User: The target is a reverse transcriptase zinc-binding domain-containing protein from finger millet, Eleusine coracana subsp. coracana. How does the starting minibinder sit on it?

Target sequence: MKPCFWGRCILSLIRESGRVGRLPKCRFFLWLVAHDRCWTADRLAHRGLEHPEKCPLCDQEDETIDHILVSCVFARQFWFSLLRQVGLQQLSPLPDNKCFMEWWKMASEAAGGLTSRGLNTLIILGAWILWNHRNRCVFDGVSPSLAAALVQAGEERYLWELAGAKGFILFDSPAP

Starting design: QEEISIFDANRLLHKALFGDDEDEEEFIEFVKELKKKGSVDKEFVEIFDAFIKMMDEEEEEEEE

Here is the predicted structure of the unmutated complex.
């Protein structure tokens, strides 16, 4: 079921990311998402464990991995801003997008062609940054900051490009 | 009794993912100690094995 799309995305990451030392860690993170092994509040609650009351990013709704990555208002603002930088803001998640994998698949298909390869790499990077930002809020006491998350995404994109990630070059032509 | 919480395991995993090599080594040592205690959650084992496998694959490919 998931190997059709996830498998293609993992192969794209290997091919597009170059020699960034984070590549194994990003693959591991995607494995956690694909297998529902991210220890978000809903999974801790299911086990009867202590957990945050609300999503650490938006403080409005219960936390699930799909909430953190796609449906959270913080996440939707993050995706809009990130995709706007490459002229793809029309592919941003909408309020009724509730599943990260389904949104990602639809956005990739809508982008099509070579653009979808760059988009897939950017979505992987963005999800990595969102998860890192969420964890800093939970474990390091950091307040959520869209600006900080976007700065971190830009810095990471630069490192991936420097290491040989070729998917991002497909965004060099500015959209009107 | 030194019960290791899922929250502490999750925190150490976060540091291993987003931190440096010392954070990575701390997580690996934590899991080794957890396995010595014998009461190992199946989900922890699954997650740990995946982590080690994916980290080791990157290093092994450089030898070709």
């Amino acid at each position: 079921m998931k190997p059709c799309f996830w498998g293609r995305c993992i192969l794209s990451l290997i091919r597009e990311s170059g020699r960034v030392g984070r590549l194994p860690k990003c693959r591991f993170f995607l494995w956690l998402v694909a297998h529902d092994r991210c220890w978000t509040a809903d999974r801790l609650a299911h086990r009867g464990l202590e957990h945050p009351e609300k999503c650490p990013l938006c403080d409005q709704e219960d936390e699930t991995i799909d909430h953190i990555l796609v449906s959270c208002v913080f996440a939707r603002q993050f995706w809009f801003s990130l995709l706007r930088q490459v002229g793809l803001q029309q592919l941003s998640p909408l309020p009724d997008n509730k599943c990260f994998m389904e949104w990602w698949k639809m956005a990739s298909e809508a982008a099509g062609g070579l653009t979808s390869r760059g988009l897939n790499t950017l979505i992987i990077l963005g999800a990595w940054i969102l998860w890192n930002h969420r964890n800093r809020c939970v474990f390091d006491g950091v307040s959520p900051s869209l600006a900080a998350a976007l700065v971190q995404a830009g810095e990471e994109r630069y490192l991936w490009e420097l290491a040989g990630a070729k998917g991002f070059i497909l965004f060099d032509s500015p959209a009107p | 009794q030194e019960e290791i919480s899922i929250f502490d395991a999750n925190r150490l995993l976060h540091k291993a993912l987003f931190g440096d090599d010392e954070d990575e080594e701390e997580f690996i040592e934590f899991v080794k100690e957890l396995k010595k205690k014998g009461s190992v959650d199946k989900e922890f084992v699954e997650i740990f094995d995946a982590f080690i496998k994916m980290m080791d694959e990157e290093e092994e490919e450089e030898e070709e």

Advisor: Mainly through its first and third helices. Helix 1 runs past target L49, W39, F139 and W131 toward K25. Helix 3 lies across target W39, W31 and F28, with acidic side chains meeting nearby arginines. All structures and outcomes here are computed, with binding judged from modelled interfaces rather than measured. Each variant carries swaps in the binder and is compared with the incumbent, the best design so far.

User: What does I47->Q do?

Advisor: I47, in helix 3, nestles against target F28, L32, R37 and W39. The variant is predicted to bind worse and has no reliable pose, so the starting design stays. A polar amide probably suits this largely hydrophobic patch poorly.

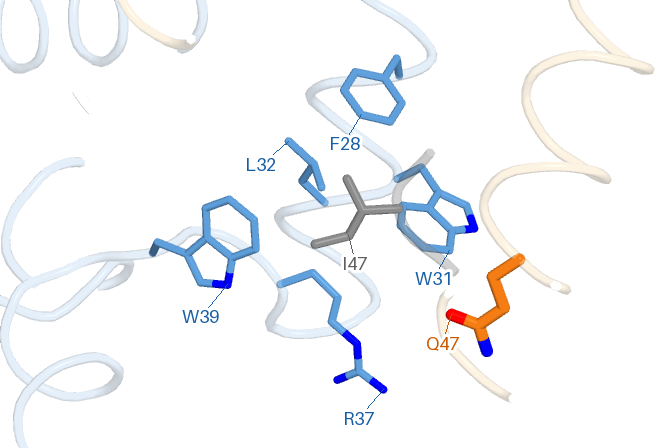
I47->Q overlaid on the earlier pose near target F28, L32 and W39, with the old side chain gray, the new one orange and target residues blue. Only one of the repeated predictions is pictured each time, with dashes for its possible hydrogen bonds; some don't hold up in repeat predictions, and the text doesn't count them.

User: And A16->G?

Advisor: A16, in helix 1, hydrogen-bonds to target K25 through its backbone. The swap is disfavored by the calculation and dropped. The binder can no longer be placed confidently. Glycine can make the same backbone bond, so its flexibility may instead be loosening the helix.

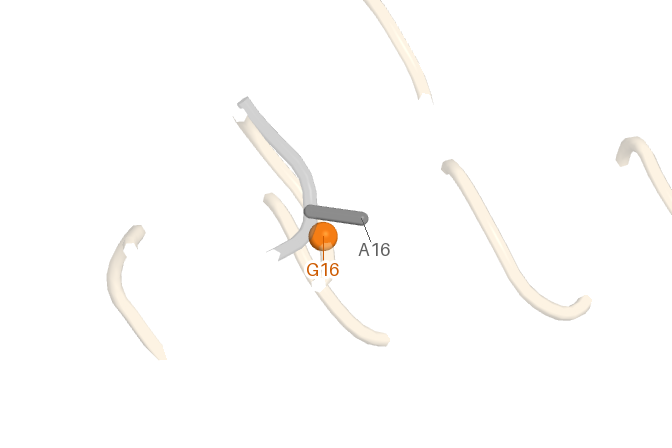
A16->G, with no target residue close enough to draw.

User: What about N10->Q?

Advisor: N10, in helix 1, hydrogen-bonds to the backbone of target W39 and touches W39 and F139. Predicted binding is about the same, so N10 stays. Glutamine reproduces those contacts, suggesting that either amide fits.

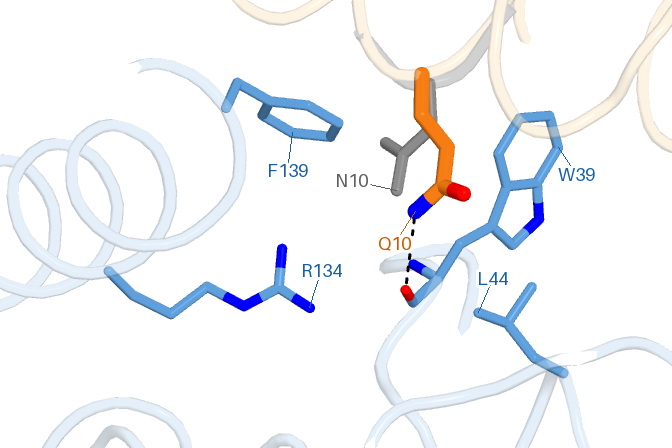
N10->Q beside target W39 and F139.

User: How does F7->L fare?

Advisor: F7, in helix 1, rests on target F139. This variant is predicted to bind better and becomes the incumbent. L7 only grazes target L44 and E50, while binder E3 gains contact with target L49 and binder L17 leaves target K25. The smaller side chain may let the helix settle differently, though the contacts offer no clear explanation.

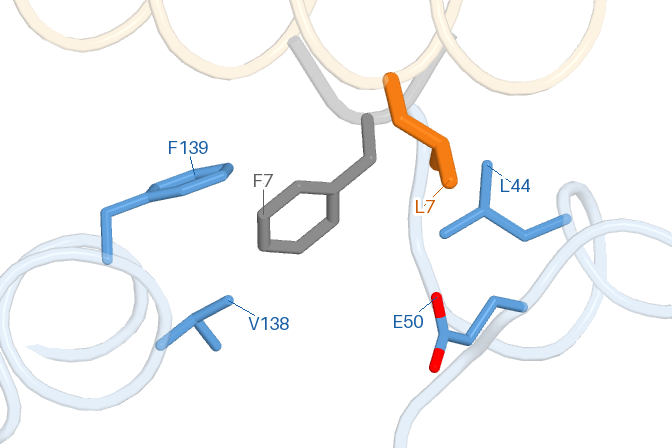
F7->L among target L44, E50 and F139.

User: What happens with H14->Q?

Advisor: In the incumbent, H14 of helix 1 lies against target N135 and F139. The swap is predicted to strengthen binding greatly and is carried forward. Q14 keeps both contacts, adds target W131, and hydrogen-bonds to W131 and N135. Binder L17 also reaches target K25 and F29, although binder I47 loses target F28 and W39. A flexible amide that both donates and accepts hydrogen bonds probably matches this site better than a rigid ring.

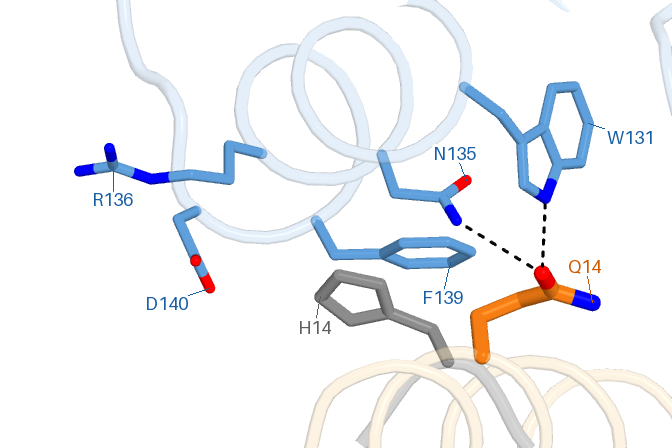
H14->Q near target W131, N135 and F139.

User: And F44->L/M54->I/E58->A together?

Advisor: All lie in helix 3. F44 touches target W39, M54 touches target P24, K25 and F28, and E58 touches P24. The combination is favored by the calculation, and all three are kept. Binder L44 and A58 retain their partners, while I54 trades target K25 for R27 and W31. Binder E43, E46 and I47 also pick up packing against the target's aromatic rings. The helix may seat more snugly, but no single swap can be credited.

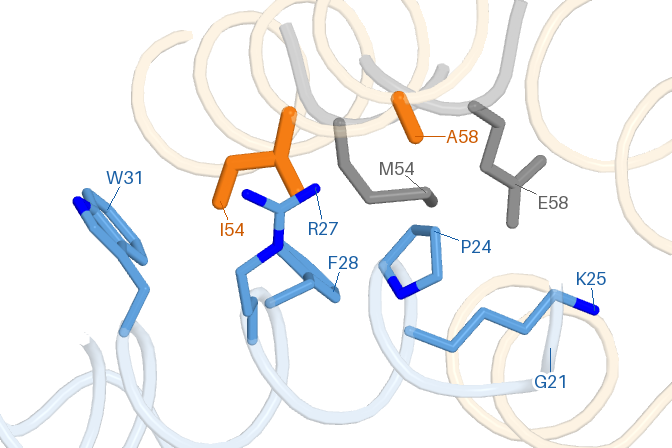
M54->I/E58->A near target P24, R27, F28 and W31.

User: What does I6->P/K15->T do?

Advisor: In helix 1, I6 leans on target W39 and L49, while K15 has no lasting target contact. The variant is predicted to bind more weakly and is set aside. P6 keeps only W39, binder E3 also loses L49, and T15 stays off the target. Proline could distort the helix, though the swaps are not separated.

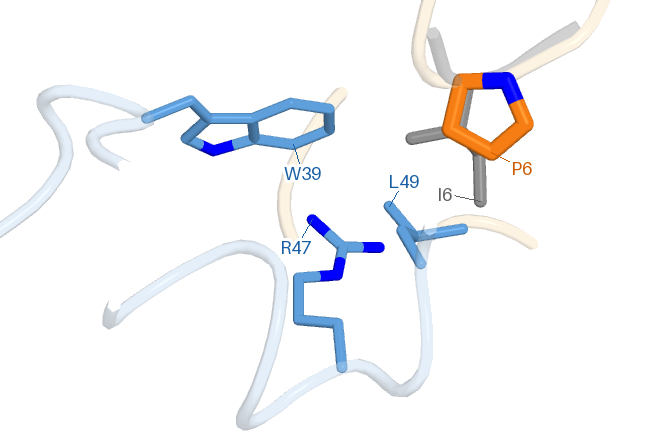
I6->P beside target W39 and L49.

User: And K15->T/A16->G?

Advisor: K15 has no regular partner, and the backbone of A16 bonds to target K25. This pair is less likely to bind, by the model, so the incumbent stands. G16 preserves the backbone bond and T15 meets target N135 and F139, but binder Q14 loses both hydrogen bonds. Threonine and glycine each favor helices less than the residues they replace, which may shift Q14 out of position.

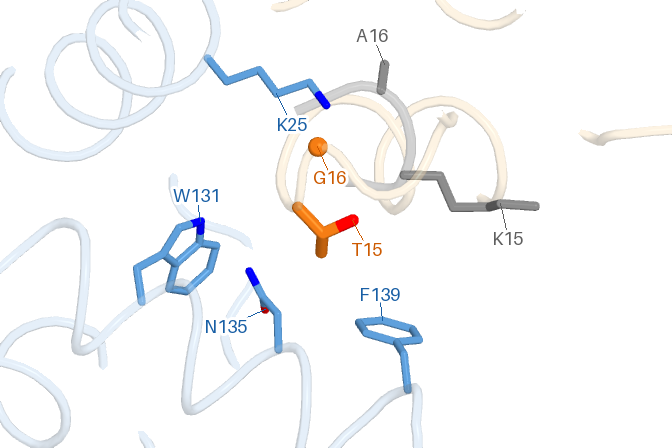
K15->T/A16->G near target K25, N135 and F139, with the old binder overlaid on the new pose.

User: What about E22->A?

Advisor: E22, in helix 2, makes no consistent contact with the target. The calculation shows essentially no preference, and E22 remains. Alanine finds no partner either, as expected away from the interface.

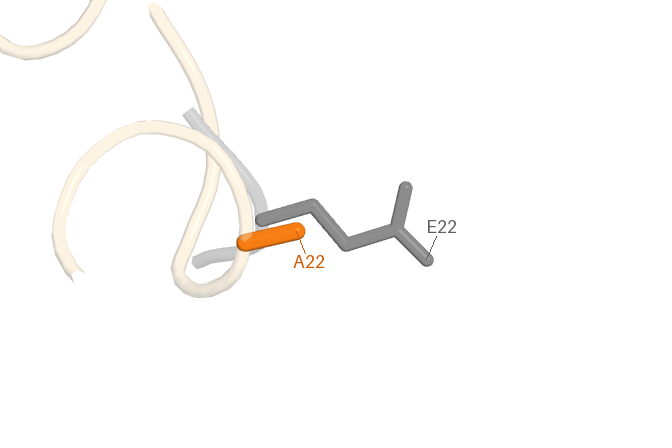
E22->A, with no target residue within drawing range.

User: How does N10->E/D49->S/A50->G fare?

Advisor: N10 now simply touches target W39. In helix 3, D49 has no stable target contact and A50 sits against target W31. The variant is predicted to bind far worse and is discarded. No trustworthy pose emerges. A charge beside W39 or a helix loosened by serine and glycine could be responsible, but these cannot be told apart.

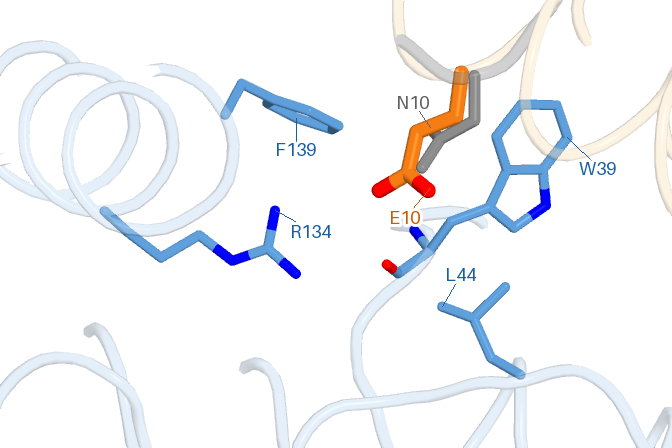
N10->E near target W39 and F139.

User: And E61->A/E62->A?

Advisor: Near the end of helix 3, E61 forms a salt bridge with target R27 and E62 brushes target V20. The pair is predicted to bind more tightly and becomes the incumbent. Neither alanine holds a target contact, and binder I54 loses target P24, so contacts do not explain the gain. Alanine may steady the helix by easing repulsion in its glutamate-rich tail.

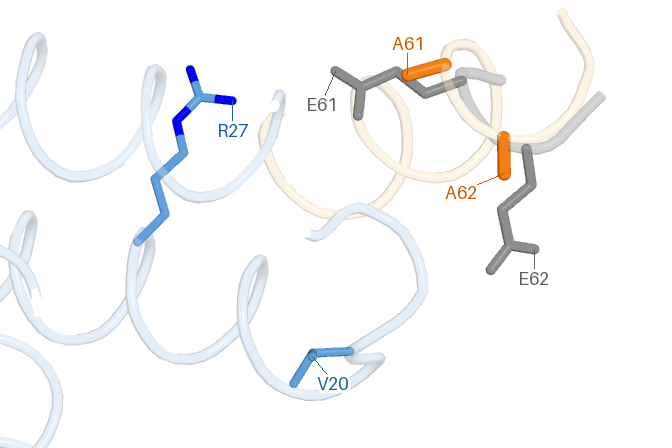
E61->A/E62->A near target V20 and R27.

User: What happens with E3->D/E57->D?

Advisor: E3, in helix 1, touches target L49, and E57, in helix 3, pairs with target R27. Predicted binding is roughly unchanged, so both glutamates stay. D3 still meets L49, the shorter D57 hardly reaches R27, and binder I54 regains target P24. That salt bridge seems dispensable here.

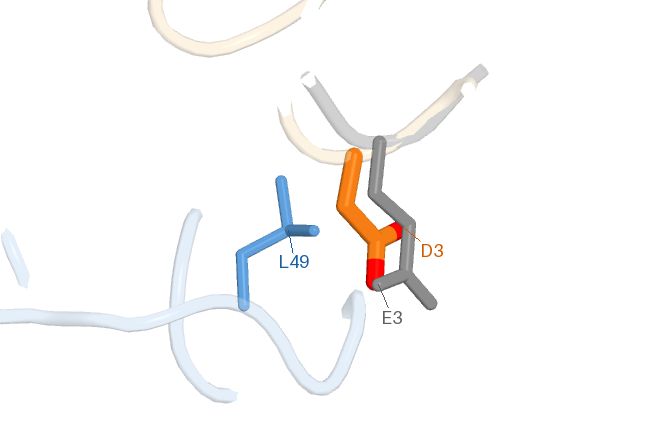
E3->D beside target L49.

User: What about F18->K/E24->D/F51->I?

Advisor: F18, in helix 1, lies against target W128, W131 and N132. E24, in helix 2, forms a salt bridge with target K25, and F51, in helix 3, touches target F28. The variant is strongly disfavored by the calculation and rejected. Its placement is uncertain. Replacing a ring with a charge beside the tryptophans is a plausible cause, but shortening E24 or removing the F51 ring could also matter.

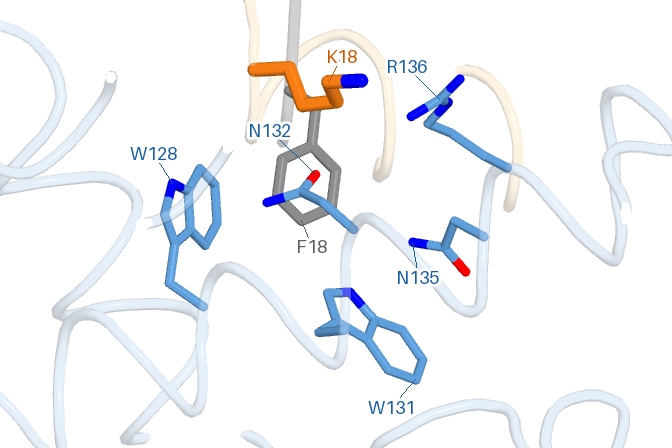
F18->K near target W128, W131 and N132.

User: And I6->V/L7->D?

Advisor: In the incumbent's helix 1, I6 touches target W39 and L49, and L7 touches target L44 and L49. These swaps are predicted to weaken binding and are not kept. V6 holds both partners, but D7 has none. Binder E3 bonds to the backbone of target E50 while approaching its like charge, and binder E43 loses its salt bridge with target R47. Aspartate probably suits the leucine patch poorly, though valine may contribute.

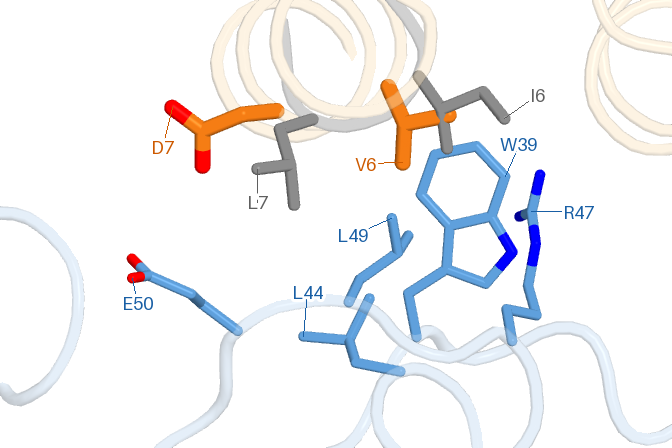
I6->V/L7->D near target W39, L44, L49 and E50.

User: How does Q14->R/D20->A fare?

Advisor: Q14 hydrogen-bonds to target W131 and N135 and also touches F139, while D20, in a loop, has no persistent target contact. The variant is predicted to bind worse, leaving the incumbent in place. R14 still touches N135 and F139 and gains a salt bridge with target D140, but both hydrogen bonds vanish. Binder E43 and L44 also lose packing on target W39. The new charge pair apparently cannot replace the amide's fit, although D20->A is not isolated.

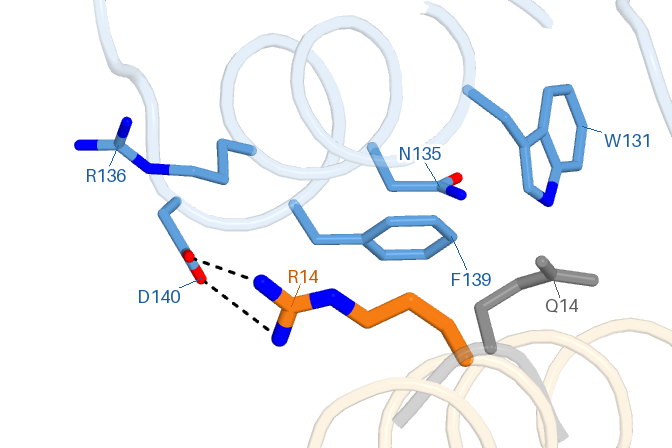
Q14->R near target W131, N135, F139 and D140.

User: What does L44->Y do?

Advisor: Binder L44, in helix 3, rests against target W39. The variant is much less likely to bind, by the model, so leucine stays. Y44 still touches W39, but binder E43 loses its packing there and binder L7 leaves target L49. Since phenylalanine is accommodated in earlier designs, the added hydroxyl may be the difficulty. The modest contact changes do not fully explain so large a drop.

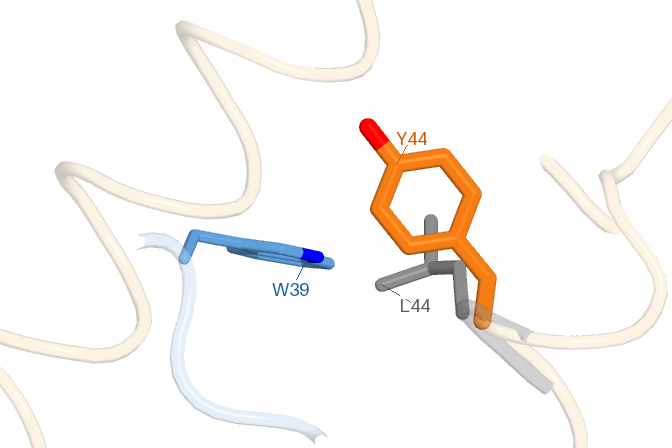
L44->Y beside target W39.

User: And F18->W/A50->I?

Advisor: F18 touches target W128, W131 and N132, and A50 touches target W31. The variant is predicted to bind about as well, and neither swap is adopted. W18 gives up W131 for target R22 and I129. I50 adds target F28, while binder I54 trades target W31 for P24. Both sites appear to accept larger hydrophobic residues, with gains and losses perhaps cancelling.

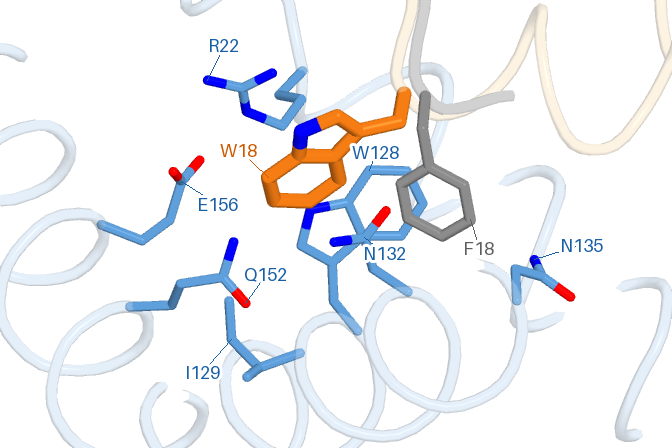
F18->W near target R22, W128, I129 and N132.

User: Which design is best overall?

Advisor: The one carrying F7->L/H14->Q/F44->L/M54->I/E58->A/E61->A/E62->A. It is predicted to bind far better than the start, with a confidently modelled interface.

Its sequence: QEEISILDANRLLQKALFGDDEDEEEFIEFVKELKKKGSVDKELVEIFDAFIKIMDEAEEAAEE

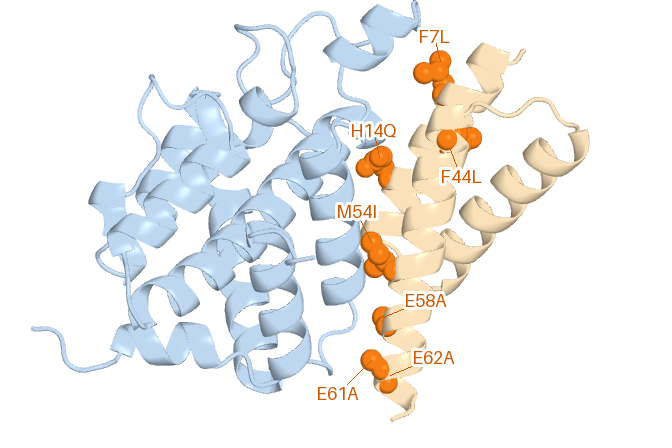
The final complex, with the target pale blue, the binder pale orange and side chains that differ from the start as orange spheres.

User: What does this target want from a binder?

Advisor: The predictions favor two well-formed helices covering its aromatic surface, with a well-placed amide. On binder helix 1, that means glutamine at 14 to hydrogen-bond with target W131 and N135, aliphatic residues at 6 and 7 for target W39, L44 and L49, a neutral amide at 10, and an aromatic ring at 18 beside target W128.

On binder helix 3, they favor isoleucine at 47 against target F28, L32 and W39. Leucine at 44, phenylalanine at 51 and isoleucine at 54 accompany it, though their benefits are not isolated. Binder D41, E43 and E46 pair with target R37, R43 and R47 but go untested, while the tail does better with alanines at 61 and 62.

The predictions argue against glutamine at binder position 47, tyrosine at 44 and glycine at 16. Less certainly, because the swaps come in groups, they discourage charges at 7, 10, 14 or 18, and proline or further glycine in the contacting helices.